Scientist: The nanobody covers a patch of helices and neighbouring loops on a PTS EIIB type-3 domain-containing protein from Facklamia hominis.

Target sequence: MAKKTIMLACGTGMSTSMLYSKIHKIVENEHLDLEVIACSVAEARQLLEEKTVDVLLLGPQVAYLAKKIQEKLADKNTIVAAINRDDYGLANGRKILEQAQALLSE

Starting nanobody: QVQLQESGGGLVQAGGSLRLSCAASGSISSLDALGWYRQAPGKQRELVAVIFEGRLIYADSVKGRFTISRDNAKNTVYLQMDSLRPEDTAVYYCNAINLDDIIDAYWGQGTQVTVSS

Backbone model:
Amino acid sequence: MAKKTIMLACGTGMSTSMLYSKIHKIVENEHLDLEVIACSVAEARQLLEEKTVDVLLLGPQVAYLAKKIQEKLADKNTIVAAINRDDYGLANGRKILEQAQALLSE
Amino acid sequence: QVQLQESGGGLVQAGGSLRLSCAASGSISSLDALGWYRQAPGKQRELVAVIFEGRLIYADSVKGRFTISRDNAKNTVYLQMDSLRPEDTAVYYCNAINLDDIIDAYWGQGTQVTVSS
């Protein structure tokens, strides 16, 4: 099976970098067969055009857009969801990764 | 492409009011979301208020004190800030979203709001 790709998109690149580092470390340390990409919302369109993304998690700052973005990505088979607000606020990379993995299992 | 420029920030005492303006270089009537975000030192940029699909969405911390509005004829978005508190101190950013091609986001340069006790 092809390696799955999880994308995090937040309002700014600063928030995304912190979460990326935490999740990337888990993926490497546990040898998970996943690719993790992190970007700001401003960068997201270009990256979504360049890569196949299986799960797109949106930061709370742009969570209100989730339904419309899902509609725009219907042809790409991308699951779009908002990051759990408490996990985002705590920068809980483990829980955010678990959220993405659960979506990949659906 | 839309360029956004904030104005109206400044120093104000707690309990005071400020009105922020965000001027757009083009029509705002076709944009899908118009909003205000803020970033305090050492914190993440957070949503303050947004107009999306005819709905007004506010952060819990500002509900009842802040009002977002728009004037399409002037291509301007406003944030009226009343009953200001020291914790409202931040750089405030105007934001616009276009969903025609998945998502495009536009940001202003920010305006500083400082609320003294």

Numbering runs sequentially along each chain, with no antibody scheme. How should I read the results?

Colleague: Every structure and binding change here comes from computation, not experiment. Each variant is compared with the reference, the best design so far.

Scientist: Take F52S+I57P+I103F. In CDR2, F52 rests on target Y64 and L65, and I57 on Y64; in CDR3, I103 meets target V41.

Colleague: Computed binding goes down sharply, and no reliable bound structure emerges. Losing a ring and putting proline into CDR2 may undermine the support for Y64, but the swaps can't be judged separately.

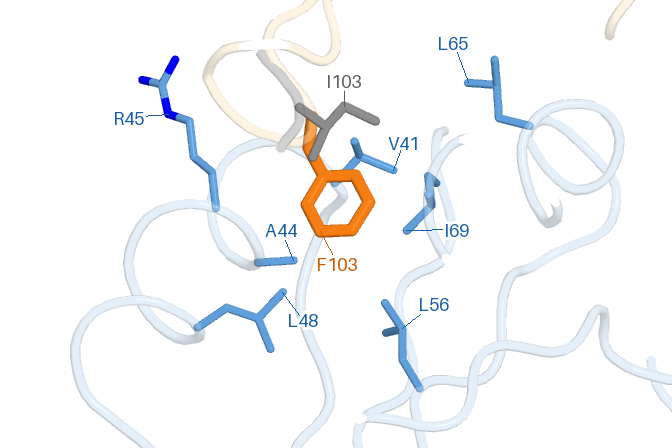
I103F near target V41, L48 and I69, with the old side chain gray, the new one orange and target residues blue. Dashes in these pictures mark polar contacts in a single prediction; some don't hold up in repeat predictions, and the text doesn't count them.

Scientist: What about I57L+I97F+I103W+A105E? I57 touches target Y64, while in CDR3 I97 touches L65, I103 touches V41, and A105 grazes V41 and A42.

Colleague: Computed binding goes up, making this the reference. F97 reaches target V41, V62 and L65, and W103 spreads over V41, A44, R45, L48 and I69. L57 and E105 touch what their predecessors did. The larger rings probably cover this mostly hydrophobic surface better, though binder E53 loses its salt bridge to target K68.

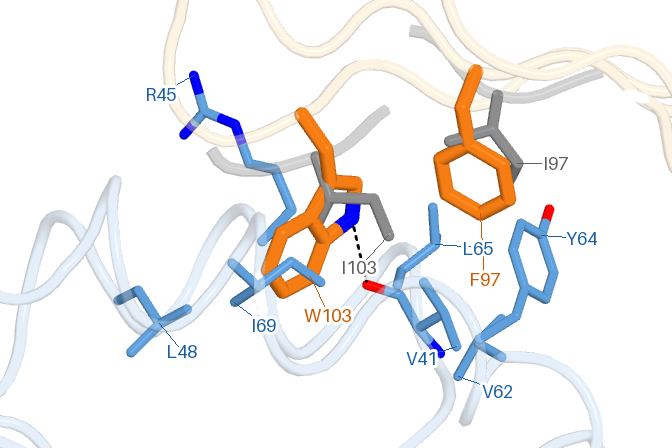
I103W and I97F among target V41, R45, L48, V62, L65 and I69.

Scientist: And I102V+E105V in CDR3? I102 now has no stable contact, and E105 only brushes target V41 and A42.

Colleague: Down goes computed binding. V105 settles against target A42 and V102 skims R45, so the contacts don't explain the loss.

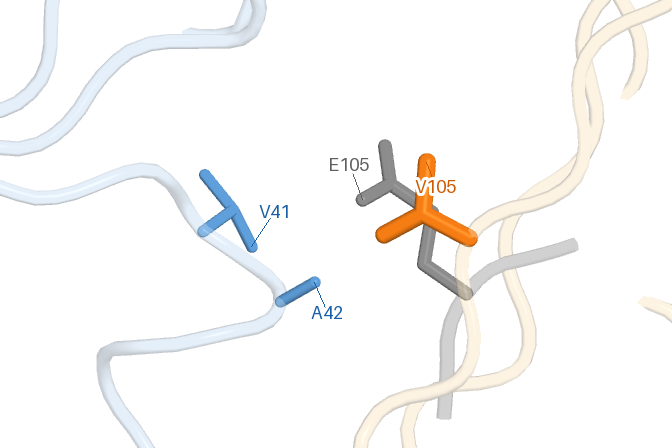
E105V beside target V41 and A42.

Scientist: Consider V50F+D101N+E105H. CDR2's V50 lies against target Y64, the backbone of CDR3's D101 hydrogen-bonds to target R45, and E105 grazes V41 and A42.

Colleague: Computed binding goes down a long way. F50 still meets Y64, N101 bonds to target R45, and H105 brushes Y64 and L65. But binder A33 loses Y64, and F97 leaves V41 and V62 for Y64. The bulkier F50 may be disturbing its neighbours' fit.

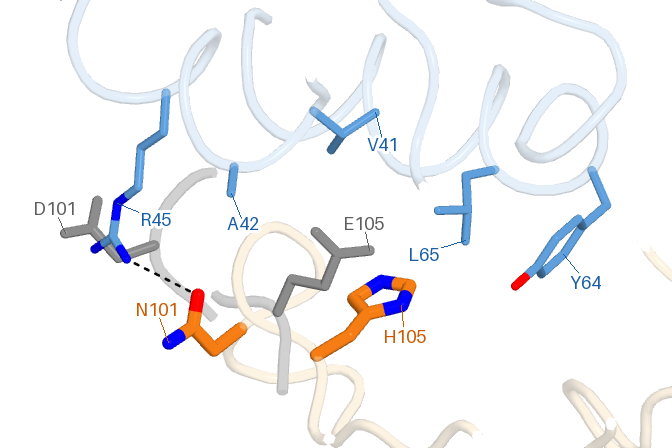
E105H and D101N with target V41, A42, R45, Y64 and L65.

Scientist: How about V50I+F97L+I102V+D104N? V50 touches target Y64, and F97 spans V41, V62 and L65. I102 and D104, both in CDR3, lack lasting contacts.

Colleague: Computed binding goes down steeply. I50 keeps Y64, V102 meets target R45 and N104 finds no partner, while L97 retains only L65. Leucine is probably too small to span the patch the ring covers.

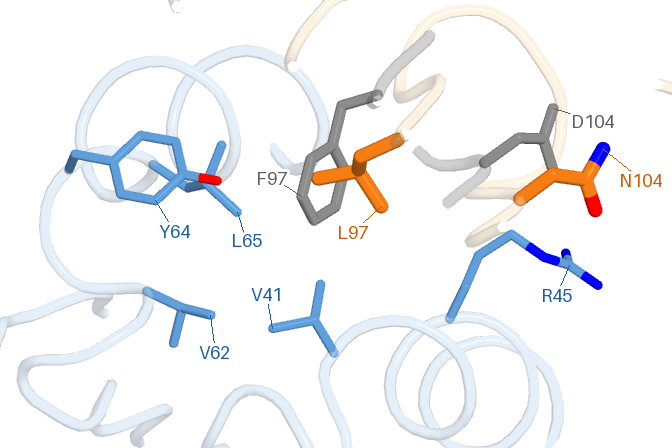
F97L and D104N near target V41, R45, V62 and L65.

Scientist: What of A33S+N95K+I102L? CDR1's A33 sits against target Y64, CDR3's N95 grazes it, and I102 has no regular partner.

Colleague: Computed binding goes far down, with no trustworthy placement of the nanobody. A long, charged lysine may fit poorly beside Y64, though that is only a guess.

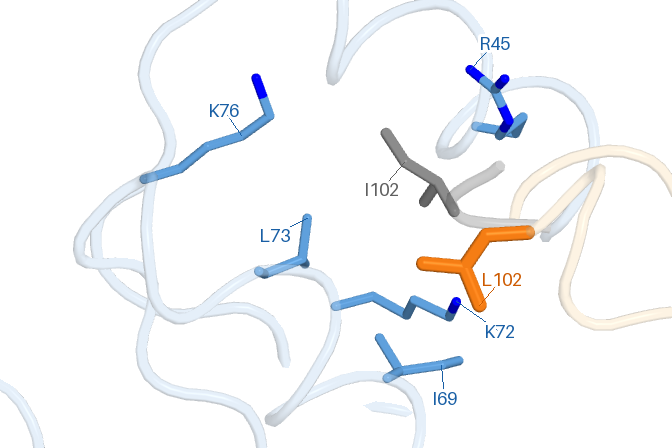
I102L laid onto the reference pose, near target R45, I69, K72 and L73.

Scientist: Take F97L+D101Y+D104S+E105W. F97 covers target V41, V62 and L65, D101's backbone bonds to target R45, D104 is free, and E105 skims V41 and A42.

Colleague: Computed binding goes down heavily. L97 again holds only L65, and neither Y101 nor S104 makes a stable contact. W105 covers V41, A42, V62 and L65, but a ring supplied from there apparently can't offset the other changes.

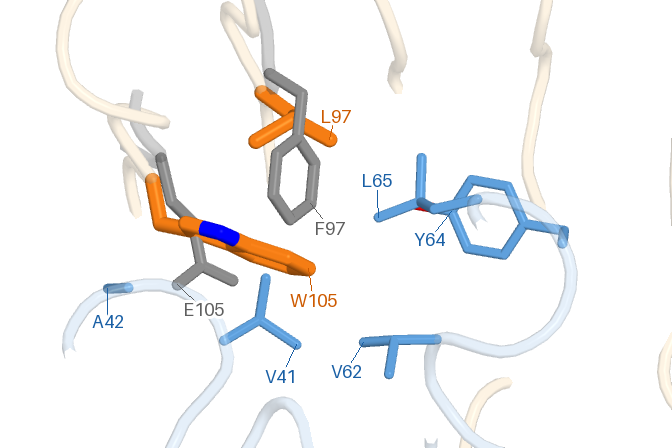
E105W and F97L with target V41, A42, V62 and L65.

Scientist: And F52L+L99F+D101M? F52 touches target Y64, L65 and K68. CDR3's L99 touches L65 and K68 and bonds to K72 through its backbone, as D101 does to target R45.

Colleague: Here computed binding goes down. F99 adds target V41 and I69, but L52 only grazes Y64 and L65, M101 loses the hydrogen bond, and binder A33 leaves Y64. Weaker packing around Y64 may outweigh the gain.

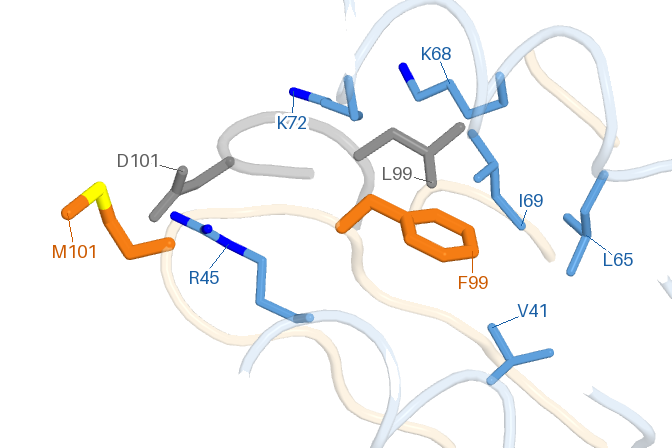
L99F and D101M near target V41, R45, K68, I69 and K72.

Scientist: What about L31F in CDR1 with I102Q in CDR3? Neither old residue holds on to the target.

Colleague: Computed binding goes up, and both swaps enter the reference. Neither new residue makes a stable contact either. Elsewhere, binder Q44 bonds to the backbone of target S15, and binder E53 regains K68. The effect seems indirect, perhaps through loop shape or because glutamine suits an exposed position.

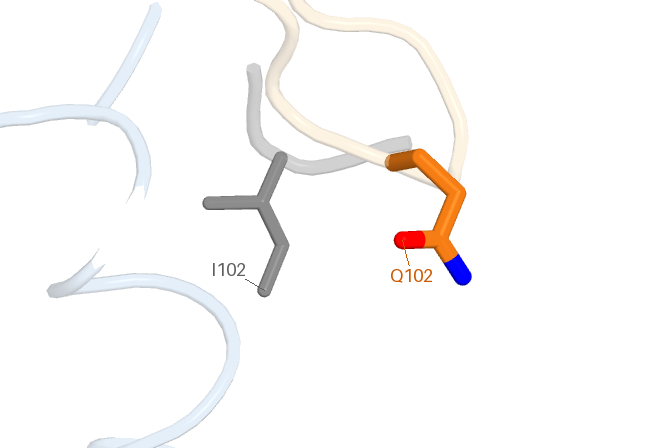
I102Q with the old binder laid onto the new pose, and no target residue near enough to draw.

Scientist: Consider N95H+F97L+D101N+W103Y. N95 brushes target Y64, F97 spans V41, V62 and L65, and D101's backbone bonds to target R45. W103 covers V41, A44, R45, L48, I69 and L73.

Colleague: Computed binding goes down by a wide margin. Y103 leaves that patch for target Q46, L97 keeps only L65, H95 loses touch and N101 merely grazes R45. Binder framework residues Y37 and Q44 also lose contacts. With both hydrophobic anchors altered, the whole binder probably shifts.

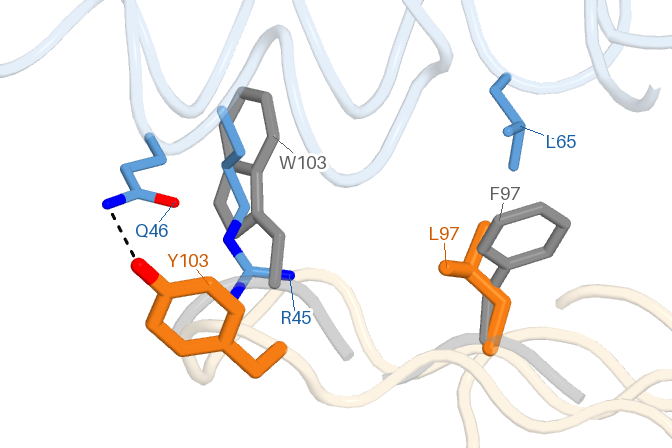
W103Y and F97L near target R45, Q46 and L65, with the old binder laid onto the new pose.

Scientist: How does F52H+E53D+W103I fare? F52 rests on target Y64 and L65, CDR2's E53 pairs with K68, and W103 fills the patch from V41 to L73.

Colleague: Computed binding goes down markedly. H52 stays on Y64 and bonds to its backbone, but the shorter D53 loses K68, and I103 keeps only V41 and I69. Isoleucine likely leaves too much of that patch uncovered.

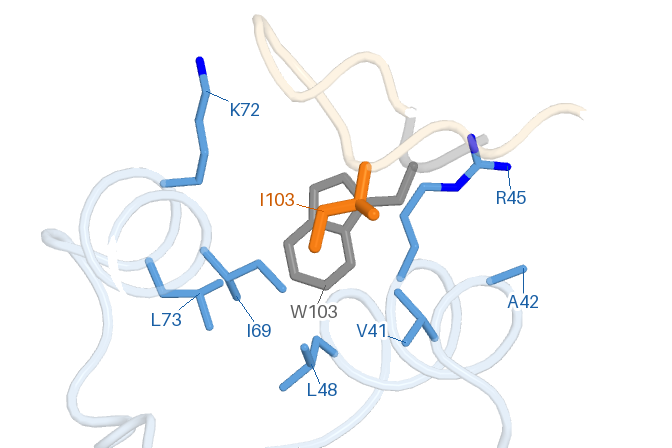
W103I among target V41, R45, L48, I69 and L73.

Scientist: And F52Y+F97Y+W103F? The present rings cover target Y64 and L65; V41, V62 and L65; and the V41-to-L73 patch, respectively.

Colleague: Computed binding holds about level, so the reference stands. Y52 adds packing and a hydrogen bond at target K68's backbone, Y97 keeps the same partners, and F103 touches target V41, R45, I69, K72 and L73. These sites seem to accept other rings, which suggests I103F alone doesn't explain the first variant's drop.

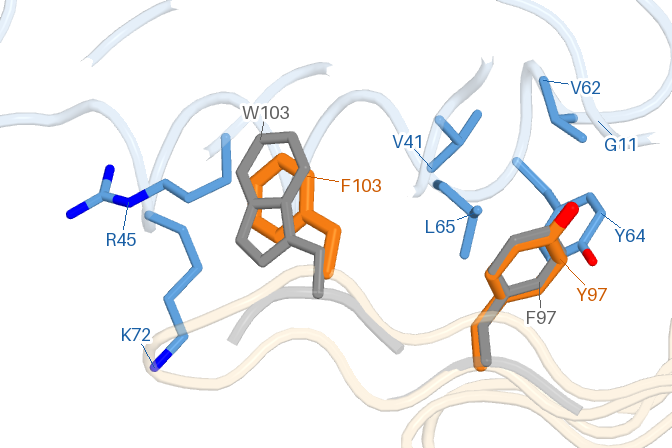
W103F and F97Y with target V41, R45, V62, L65 and K72.

Scientist: What of D32N+A33E+L99M+D100G? In CDR1, D32 forms a salt bridge with target K68 and A33 touches Y64. In CDR3, L99 meets L65 and K68, and D100 grazes K72.

Colleague: Computed binding goes down drastically, leaving no dependable model of the complex. Possibly the lysines miss their acidic neighbours, or glutamate is too large and charged for alanine's place against Y64.

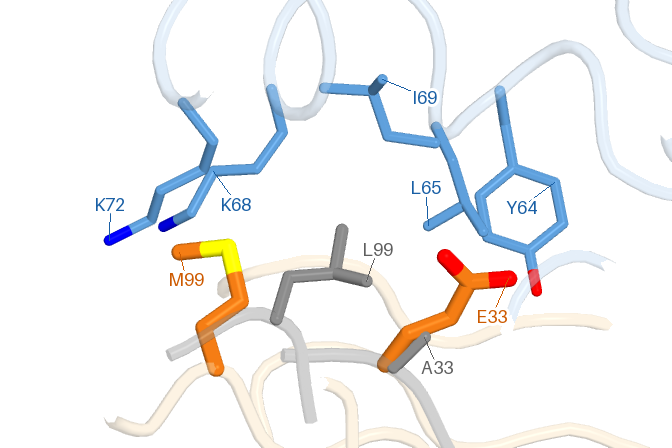
L99M and A33E laid onto the reference pose, near target Y64, L65, K68 and K72.

Scientist: Take F97W+E105S. F97 spans target V41, V62 and L65. In the current reference, E105 lies against G11 and T12, hydrogen-bonding to T12's side chain and backbone.

Colleague: With these, computed binding goes down. W97 loses V62, and S105 only brushes target A42. Binder Y37 also loses M14, and binder Q44 its bond to S15. Serine is probably too short to hold that target loop, and tryptophan may fit less neatly.

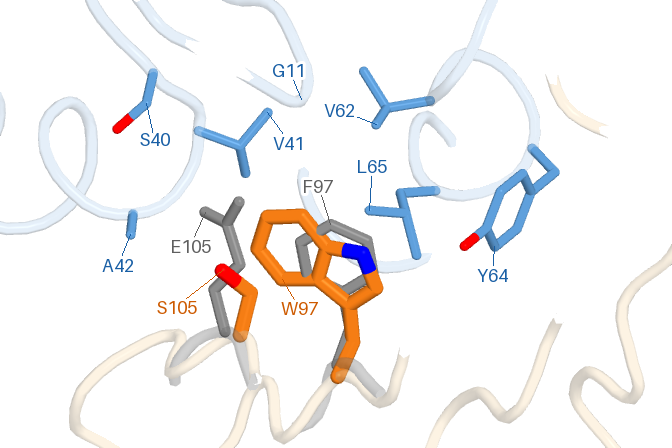
F97W and E105S near target G11, V41, A42, V62 and L65.

Scientist: How about V50K+E53P+W103D? V50 touches target Y64, E53 pairs with K68, and W103 occupies the patch around L48 and I69.

Colleague: Computed binding goes down severely, and the bound arrangement is uncertain. Putting charges at two hydrophobic contacts is a likely cause, and proline may also strain CDR2.

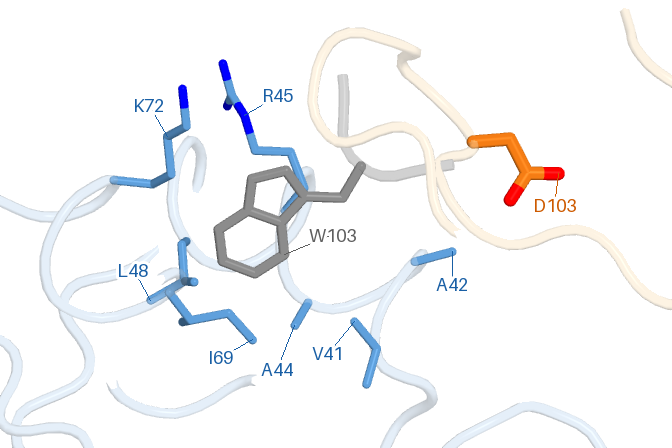
W103D laid onto the reference pose, among target V41, R45, L48 and I69.

Scientist: And F52H+F97Y+D104Y? F52 rests on target Y64 and L65, F97 covers V41, V62 and L65, and D104 has no stable partner.

Colleague: Computed binding goes up, and this becomes the reference. H52 lies against Y64 and bonds to its backbone, Y97 keeps the same patch, and Y104 stays free. Binder R45 and L47 gain backbone bonds to target G13 and Q61, and binder D100 pairs with K72, while E53 loses K68. No swap can take sole credit, but F52H's earlier poor showing probably reflects its companions.

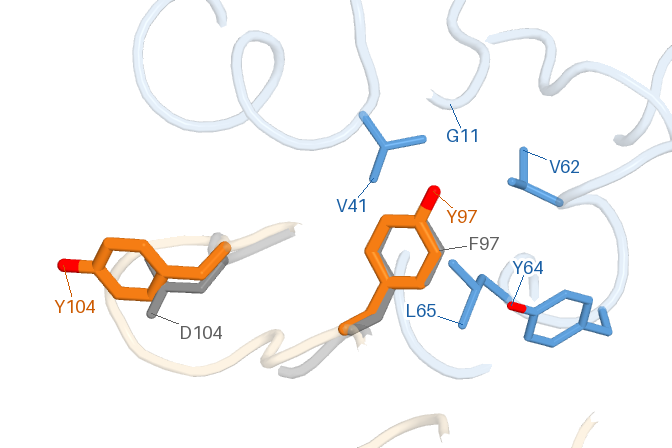
F97Y and D104Y near target G11, V41, V62, Y64 and L65.

Scientist: Which design is best overall?

Colleague: That one, which carries L31F+F52H+I57L+I97Y+I102Q+I103W+D104Y+A105E. Its computed binding is far above the start's, with a confidently predicted interface.

Final nanobody: QVQLQESGGGLVQAGGSLRLSCAASGSISSFDALGWYRQAPGKQRELVAVIHEGRLLYADSVKGRFTISRDNAKNTVYLQMDSLRPEDTAVYYCNAYNLDDQWYEYWGQGTQVTVSS

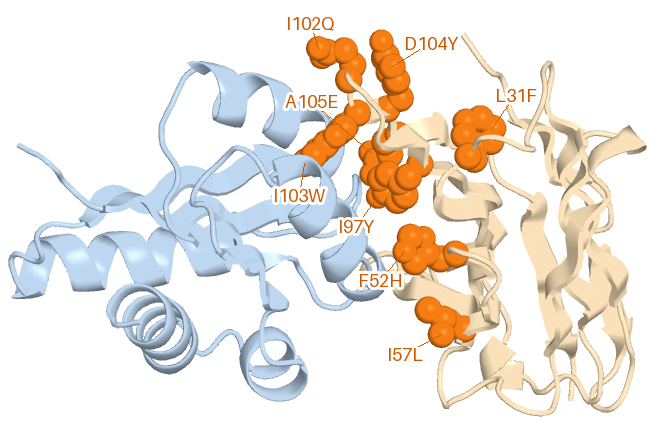
The whole final complex, target pale blue and binder pale orange, with side chains that differ from the start as orange spheres.

Scientist: So what does this target want from a binder?

Colleague: The predictions favor two aromatic anchors in CDR3: phenylalanine or tyrosine at 97, over target V41, V62 and L65, and tryptophan, or perhaps phenylalanine, at 103, over the patch from V41 to L73. They favor surrounding target Y64 with binder A33, V50, L57 and a ring at 52.

Around the edges, they favor binder D32 and D100 facing target K68 and K72, D101 beside target R45, and E105 bonding to T12. The binder's framework contributes too, with Y37, Q44, R45, L47 and W107 meeting the target's loops from T12 to S15 and at Q61.

They disfavor leucine at 97, smaller aliphatic or charged residues at 103, charges beside target Y64, and prolines in CDR2. Because the swaps always come in groups, each of these preferences remains an inference.